# Mutating a nanobody against a PTS EIIB domain

The target is a PTS EIIB type-3 domain-containing protein, from a family that helps bacteria phosphorylate incoming sugars.

Target sequence: MKKIYLFCSAGMSTSMLAQEMQNVADAHGLPLEVKAYSHSKIGDIVEQLHPDCILLGPQVKYLYEETNRRFKETAPVAVIDASDYGMMNGEKVLKTAIKLIKSFKK

Starting nanobody: QVQLQESGGGLVQAGGSLRLSCAASGSSVSDLRMGWYRQAPGKQRELVAVIFLDATRYADSVKGRFTISRDNAKNTVYLQMDSLRPEDTAVYYCNALDFLGGITEYWGQGTQVTVSS

Here is the predicted structure of the unmutated complex.
Amino acid sequence: MKKIYLFCSAGMSTSMLAQEMQNVADAHGLPLEVKAYSHSKIGDIVEQLHPDCILLGPQVKYLYEETNRRFKETAPVAVIDASDYGMMNGEKVLKTAIKLIKSFKK
Amino acid sequence: QVQLQESGGGLVQAGGSLRLSCAASGSSVSDLRMGWYRQAPGKQRELVAVIFLDATRYADSVKGRFTISRDNAKNTVYLQMDSLRPEDTAVYYCNALDFLGGITEYWGQGTQVTVSS
């Protein structure tokens, strides 16, 4: 199971996007787990659960440089496109995450 | 256009083993969600195993007995079937899903597996 974890400020929108991504993965039999967490838990969740892809919500874009510097050796880090986030485009965000996992070099 | 060719089916006694092969052309198996489905007479086609991004998933009925694997150099996916039971008797289909390339699904013609008691 590949793990794609989303981190954002607290709120239902990130959880809804993660659920939409999970629904798309399930509909196509993809062995992927998509979950949302508070941005305050990035360090704990990444070190404990070892996601294969780290996605930051647009509201916490300012965390990109630090998060990438800290974890780029273990997983790709990217900021979710604000339009895709606002439109709840789970398919497009999921495709972006899959491309990041495929191209990631450990 | 992806094309899939299954092989390795046959008749085997209960408790025995078979290895199915699925040779792909038209795209790399490393870029696809590859899978095996089966259909017994009078039943709906059901998922057996998938592999995508080196992650695997199995139907509960085959966990611990069947193993899906991929050989990128041969562009081939395998289903190793151990501890076979009569209820595993079915036509086994190789399946590929190109999720990134427009969510296109491809099927092989199937290979018969018959497990005698």

The site spans two helical stretches of the target, V24 to H28 and E91 to K102, along with G29 to L32 and the N-terminal M1 and K2. It offers nonpolar surface at L30, P31, L94 and I98, bordered by lysines.

All structures and binding effects here are predictions, not measurements, and may be mistaken. Numbering runs sequentially along each chain, without an antibody scheme. Each step mutates the reference, the best design so far, and is compared with it.

## Step 1: F52Y and A55Y

What do two tyrosines do in the binder's CDR2 loop?

Prediction: The variant is expected to bind far more weakly. Y52 keeps phenylalanine's contacts with target L30, P31 and I98. Y55 adds target K2 to alanine's M1 and P31, while binder L53 loses target I101. Crowding is possible, but neither mutation is tested alone.

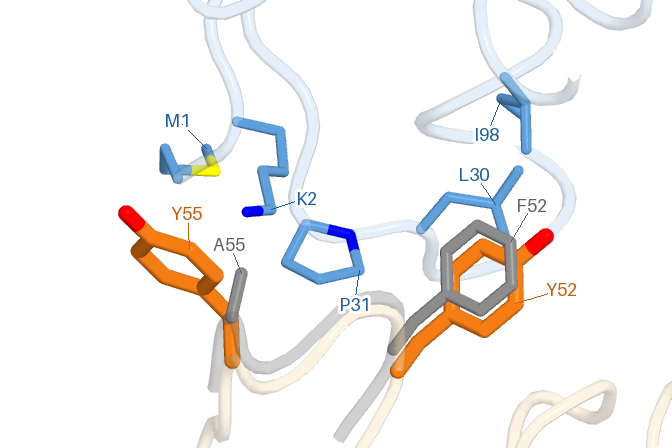
F52Y and A55Y, with old side chains gray, new ones orange, and target M1, K2, L30, P31 and I98 blue. Throughout, dashed lines are the polar contacts of just the one model drawn; the discussion ignores those that don't recur across predictions.

## Step 2: V50L and L97Q

What about a longer side chain in CDR2 and a polar one in CDR3?

Prediction: The modelled interaction gets much weaker. Binder V50 grazes target G29 and P31, and L50 grazes only G29. Q97 rests against target H28, as leucine does. These small shifts do not explain the loss.

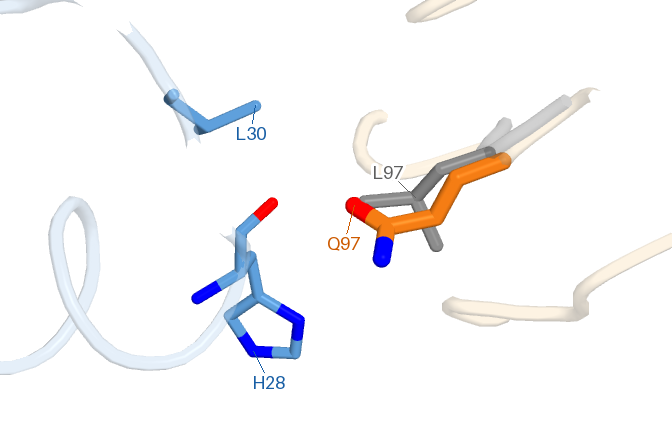
L97Q beside target H28 and L30.

## Step 3: F52W and A55E

How does CDR2 respond to a larger ring and a negative charge?

Prediction: Computed binding is much weaker. W52 adds target L32 to the old ring's partners. E55 gives up target P31 but forms a salt bridge with K2 and a hydrogen bond to the M1 backbone. Binder L53 again loses target I101. Extra contacts do not guarantee a better design.

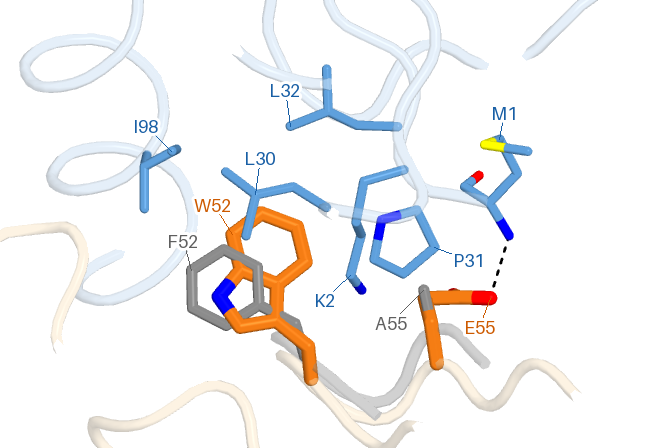
F52W and A55E with target M1, K2, L30, P31, L32 and I98.

## Step 4: A55G and R57K

What happens when CDR2 loses a methyl group and swaps one positive residue for another?

Prediction: The nanobody is predicted to bind far more weakly. A55 sits against target M1 and P31, and R57 against P31, but their replacements only brush this surface. Binder V50 settles against P31, apparently without making up for the lost packing.

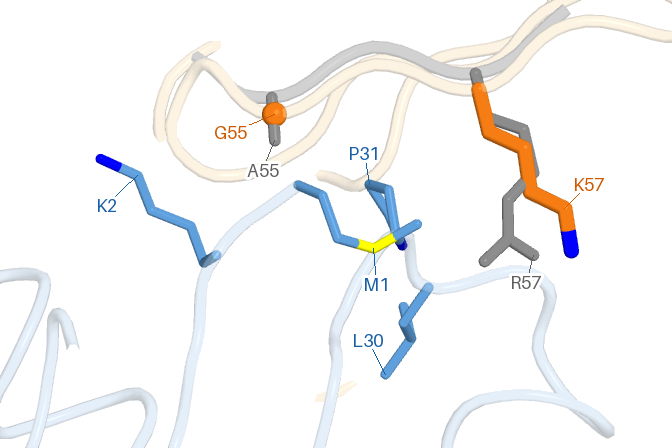
A55G and R57K near target M1, K2, L30 and P31.

## Step 5: F52L and L100G

What follows from removing a CDR2 ring and a CDR3 side chain?

Prediction: The modelled interaction weakens sharply. L52 keeps the ring's partners and adds target L32, but G100 loses leucine's hold on target K95, I98 and K99. Neighbouring binder F99 also loses target V24, H28 and L94, suggesting that glycine loosens the loop. New contacts from binder A55 to target K2 and from the binder G101 backbone to K95 do not compensate.

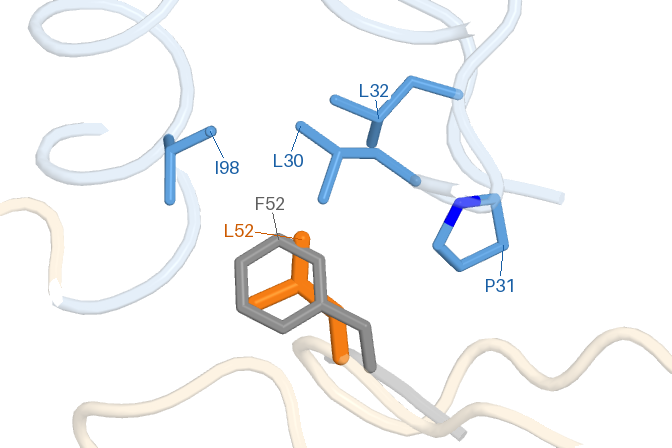
F52L among target L30, P31, L32 and I98.

## Step 6: F99R and L100V

How do arginine and valine fare in CDR3?

Prediction: Binding is expected to be much weaker, and the variant cannot be placed reliably. In the reference, F99 lies against target V24, H28, L30, L94, K95 and I98, while L100 covers K95, I98 and K99. Burying a charge there is probably costly, and valine has less reach than leucine.

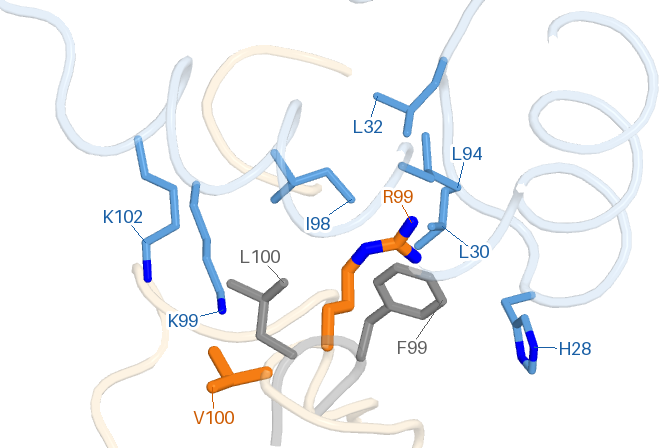
F99R and L100V laid onto the reference pose, with target H28, L30, L94, I98 and K99.

## Step 7: L53Y and R57K

What if the lysine swap comes with an aromatic residue at binder position 53?

Prediction: The modelled interaction gets far weaker. L53 touches target K2, I101 and K102, and its backbone hydrogen bonds to K2. Y53 retains only K102, and K57 again just skims target P31. Binder D54 gains a salt bridge with K2, seemingly too little to offset this.

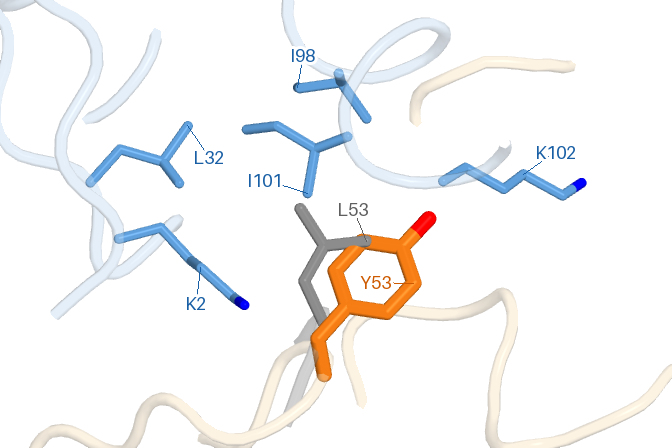
L53Y with target K2, L32, I98, I101 and K102.

## Step 8: A55F and F99W

What does extra aromatic bulk do in both CDR2 and CDR3?

Prediction: This design is predicted to bind much more weakly, with no dependable placement. A55 already meets target M1 and P31, and F99 already spans both helices. Larger side chains may not fit, though either mutation could be responsible.

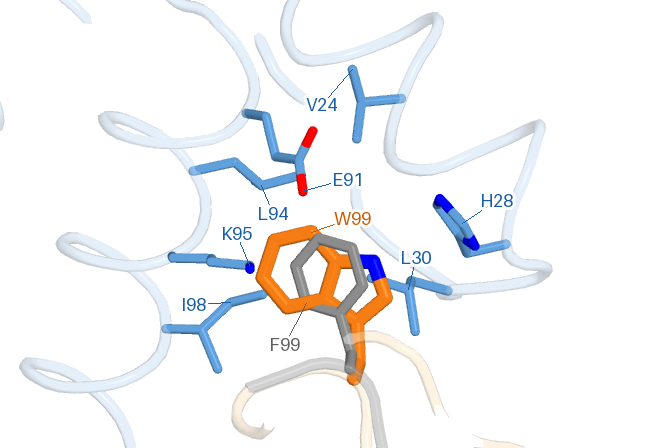
F99W with target V24, H28, L30, L94, K95 and I98.

## Step 9: L100A and I103N

What comes of making CDR3 less hydrophobic?

Prediction: Computed binding gets weaker. A100 loses target I98 and K99 and scarcely reaches K95. N103 stays against target H28 and replaces isoleucine's packing on E91 and K95 with hydrogen bonds. The backbones of binder F99 and G101 also bond to K95, while binder L53 loses target K102. Such bonds compete with water, so they may not repay the lost nonpolar contact.

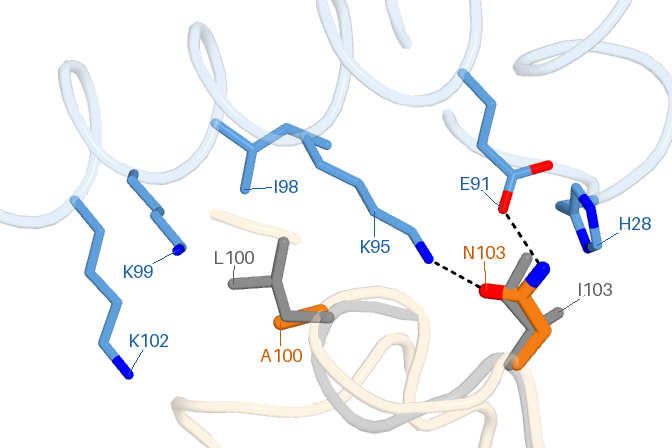
I103N and L100A with target H28, E91, K95, I98 and K99.

## Step 10: F52W and L100Q

How does tryptophan in CDR2 combine with glutamine in CDR3?

Prediction: The modelled interaction is much weaker, and its geometry is uncertain. Both original residues lean on target I98, so enlarging one and making the other polar may disturb a shared hydrophobic patch.

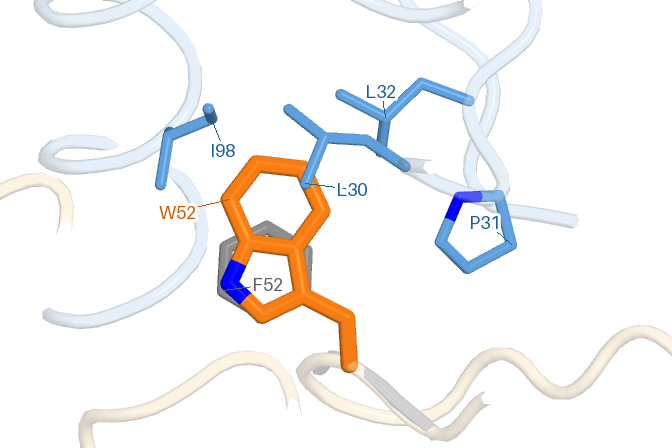
F52W laid onto the reference pose, beside target L30, P31, L32 and I98.

## Step 11: F52A and R57E

What if CDR2 sheds its ring and reverses a charge?

Prediction: The variant is expected to bind more weakly. A52 keeps target P31 but loses L30 and I98. E57 retains P31 and adds target M1, while binder A55 gains target K2. The missing ring is a plausible cause, but the charge reversal could matter too.

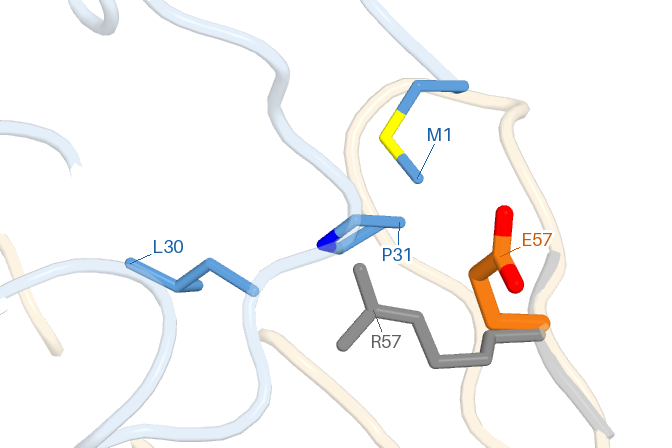
R57E near target M1, L30 and P31.

## Step 12: F52Y and T56L

What happens when tyrosine at binder position 52 is paired with leucine at 56?

Prediction: The design is predicted to bind more tightly, and both mutations enter the reference. Y52 keeps target L30, P31 and I98, while L56, like threonine, only grazes P31. Binder L53 loses target I101. The contacts do not explain the gain. F52Y also appears in step 1, so its companion mutation evidently matters.

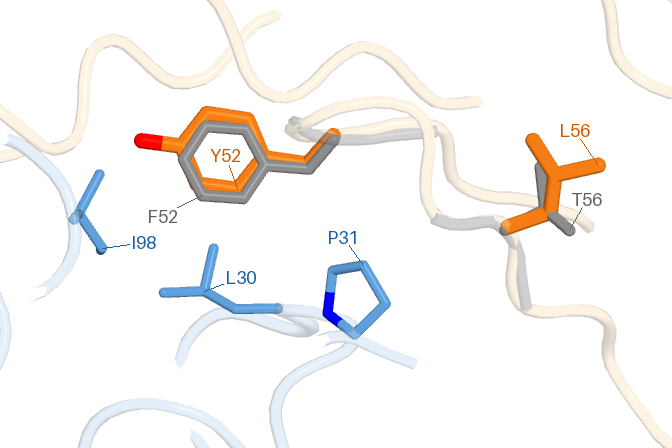
F52Y and T56L with target L30, P31 and I98.

## Step 13: D54E and L97I

Do two conservative swaps, in CDR2 and CDR3, make a difference?

Prediction: The modelled interaction gets weaker. Neither acid at binder position 54 makes lasting contact with the target, and I97 meets target H28 just as leucine does. The contacts leave the cause open.

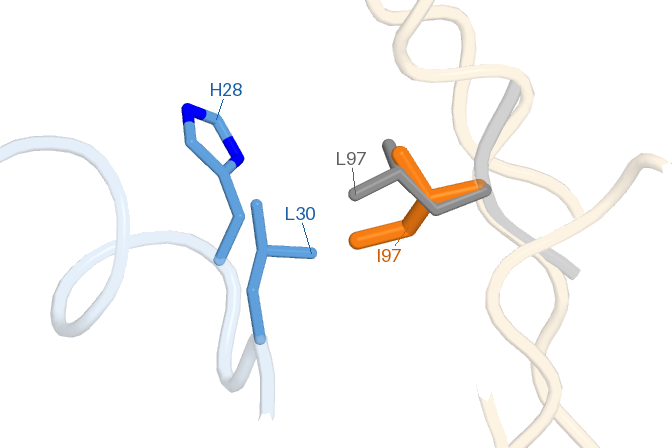
L97I beside target H28 and L30.

## Step 14: L32Y and T104K

What about a tyrosine in the binder's CDR1 and a lysine in its CDR3?

Prediction: The modelled interaction gets stronger, and this pair is carried forward too. Neither position holds a steady contact with the target before or after. An indirect effect on loop shape is conceivable, but neither mutation can be credited alone.

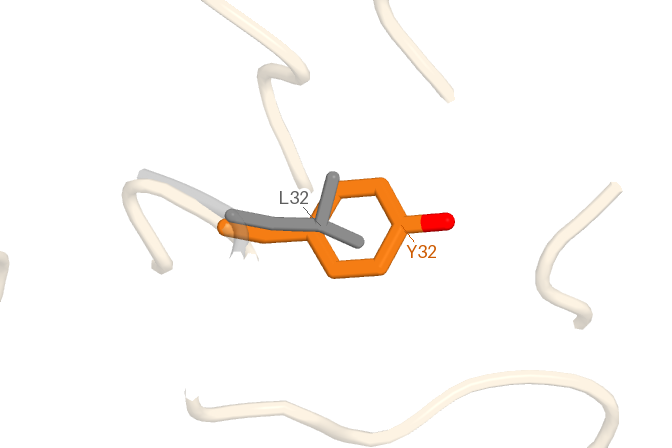
The binder's L32Y mutation, with no target residue close enough to draw.

## Step 15: R57V and L97Y

How do a short nonpolar residue in CDR2 and a new ring in CDR3 fare?

Prediction: Binding is expected to be weaker. In the current reference, R57 touches target P31 and also forms a salt bridge with D26 and a hydrogen bond to the L30 backbone. Valine keeps only P31. Y97 adds a hydrogen bond to its contact with target H28, while binder I103 loses target K95. The losses plausibly outweigh the new bond.

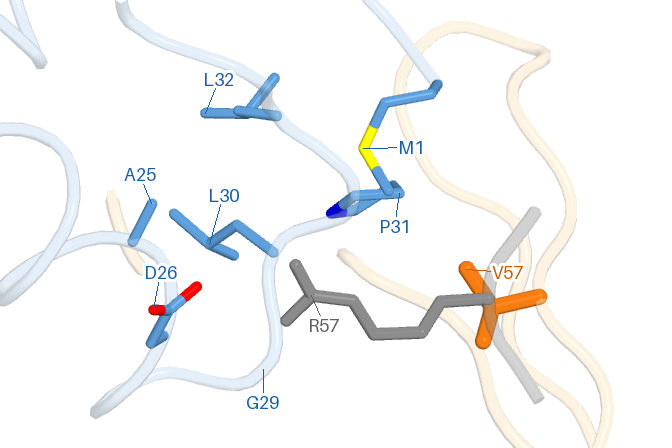
R57V with target D26, G29, L30 and P31.

## Step 16: D31L and L53G

What follows when a CDR1 acid becomes leucine and a CDR2 leucine becomes glycine?

Prediction: Computed binding is far weaker, with no trustworthy pose. Leucine cannot reproduce D31's salt bridge with target K102, and glycine lacks the side chain that L53 now rests on target K2, I98 and K102. Together they probably release this end of the interface.

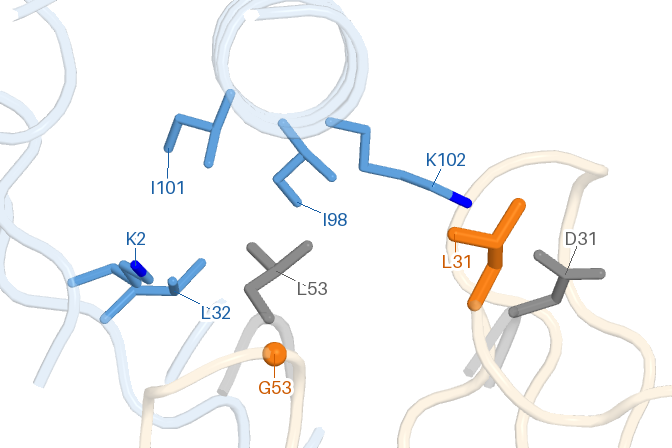
L53G and D31L laid onto the reference pose, with target K2, I98, I101 and K102.

## Step 17: R33H and L100K

What if CDR1 trades arginine for histidine while CDR3 gains a positive charge?

Prediction: The variant is predicted to bind much more weakly, and its position is unresolved. R33 lies against target L30 and hydrogen bonds to the H28 backbone, which histidine may be too short to reach. K100 could also be repelled by target K95 and K99, where leucine packs without adding charge.

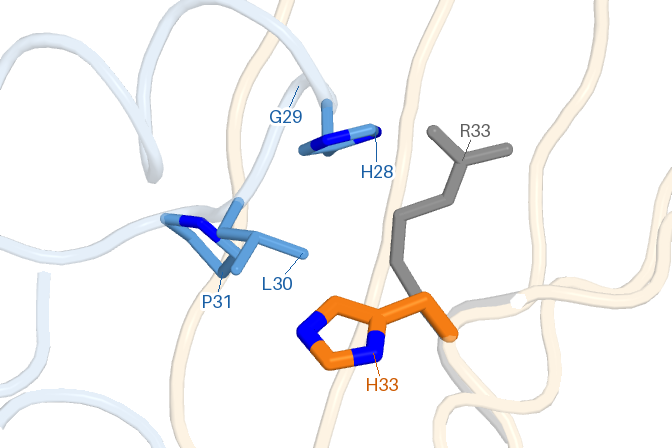
R33H laid onto the reference pose, near target H28, G29, L30 and P31.

## Step 18: L53Y and F99Q

What does adding a ring to CDR2 while removing one from CDR3 do?

Prediction: The modelled interaction gets far weaker. The nanobody adopts a different pose, in which neither new residue keeps a steady hold on the target. L53's backbone bond to target K2 and its packing are gone, as is F99's contact with both helices. This fits an anchoring role for the original pair.

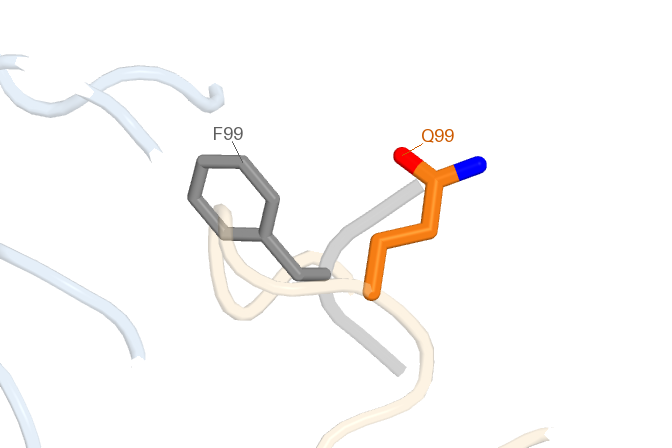
F99Q with the old binder laid onto the new pose and no target residue close enough to draw.

## The resulting design

The best design is the one from step 14, carrying L32Y, F52Y, T56L and T104K. It is predicted to bind much more tightly than the starting nanobody, with a confidently modelled interface.

Final sequence: QVQLQESGGGLVQAGGSLRLSCAASGSSVSDYRMGWYRQAPGKQRELVAVIYLDALRYADSVKGRFTISRDNAKNTVYLQMDSLRPEDTAVYYCNALDFLGGIKEYWGQGTQVTVSS

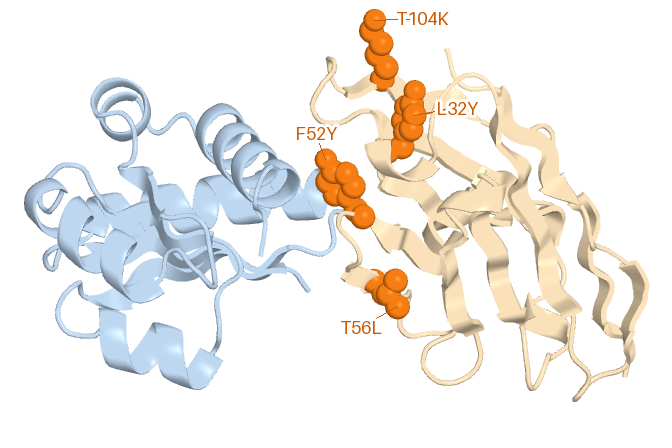
The final complex, with the target pale blue, the binder pale orange and side chains that differ from the start as orange spheres.

## What this target wants from a binder

The predictions favor a hydrophobic centre. Binder F99 spans the two target helices, L100 covers target K95, I98 and K99, and tyrosine or phenylalanine at 52 meets target L30, P31 and I98. Binder L53 and a small A55 fit beside the target's N-terminus, while L97 and I103 rest on target H28.

Around that centre, they favor specific polar partners: binder D31 for target K102, R33 for the target H28 backbone, and R57 for target D26 and the L30 backbone.

They disfavor designs that replace F99 or L53, shrink L100 or make it polar, put tryptophan at 52, or swap A55 for glycine or something bulky. Because mutations come in pairs, these individual preferences remain inferences. The predicted gains come from designs that preserve the central packing and change mostly peripheral positions, while a new hydrogen bond or salt bridge is no assurance of improvement.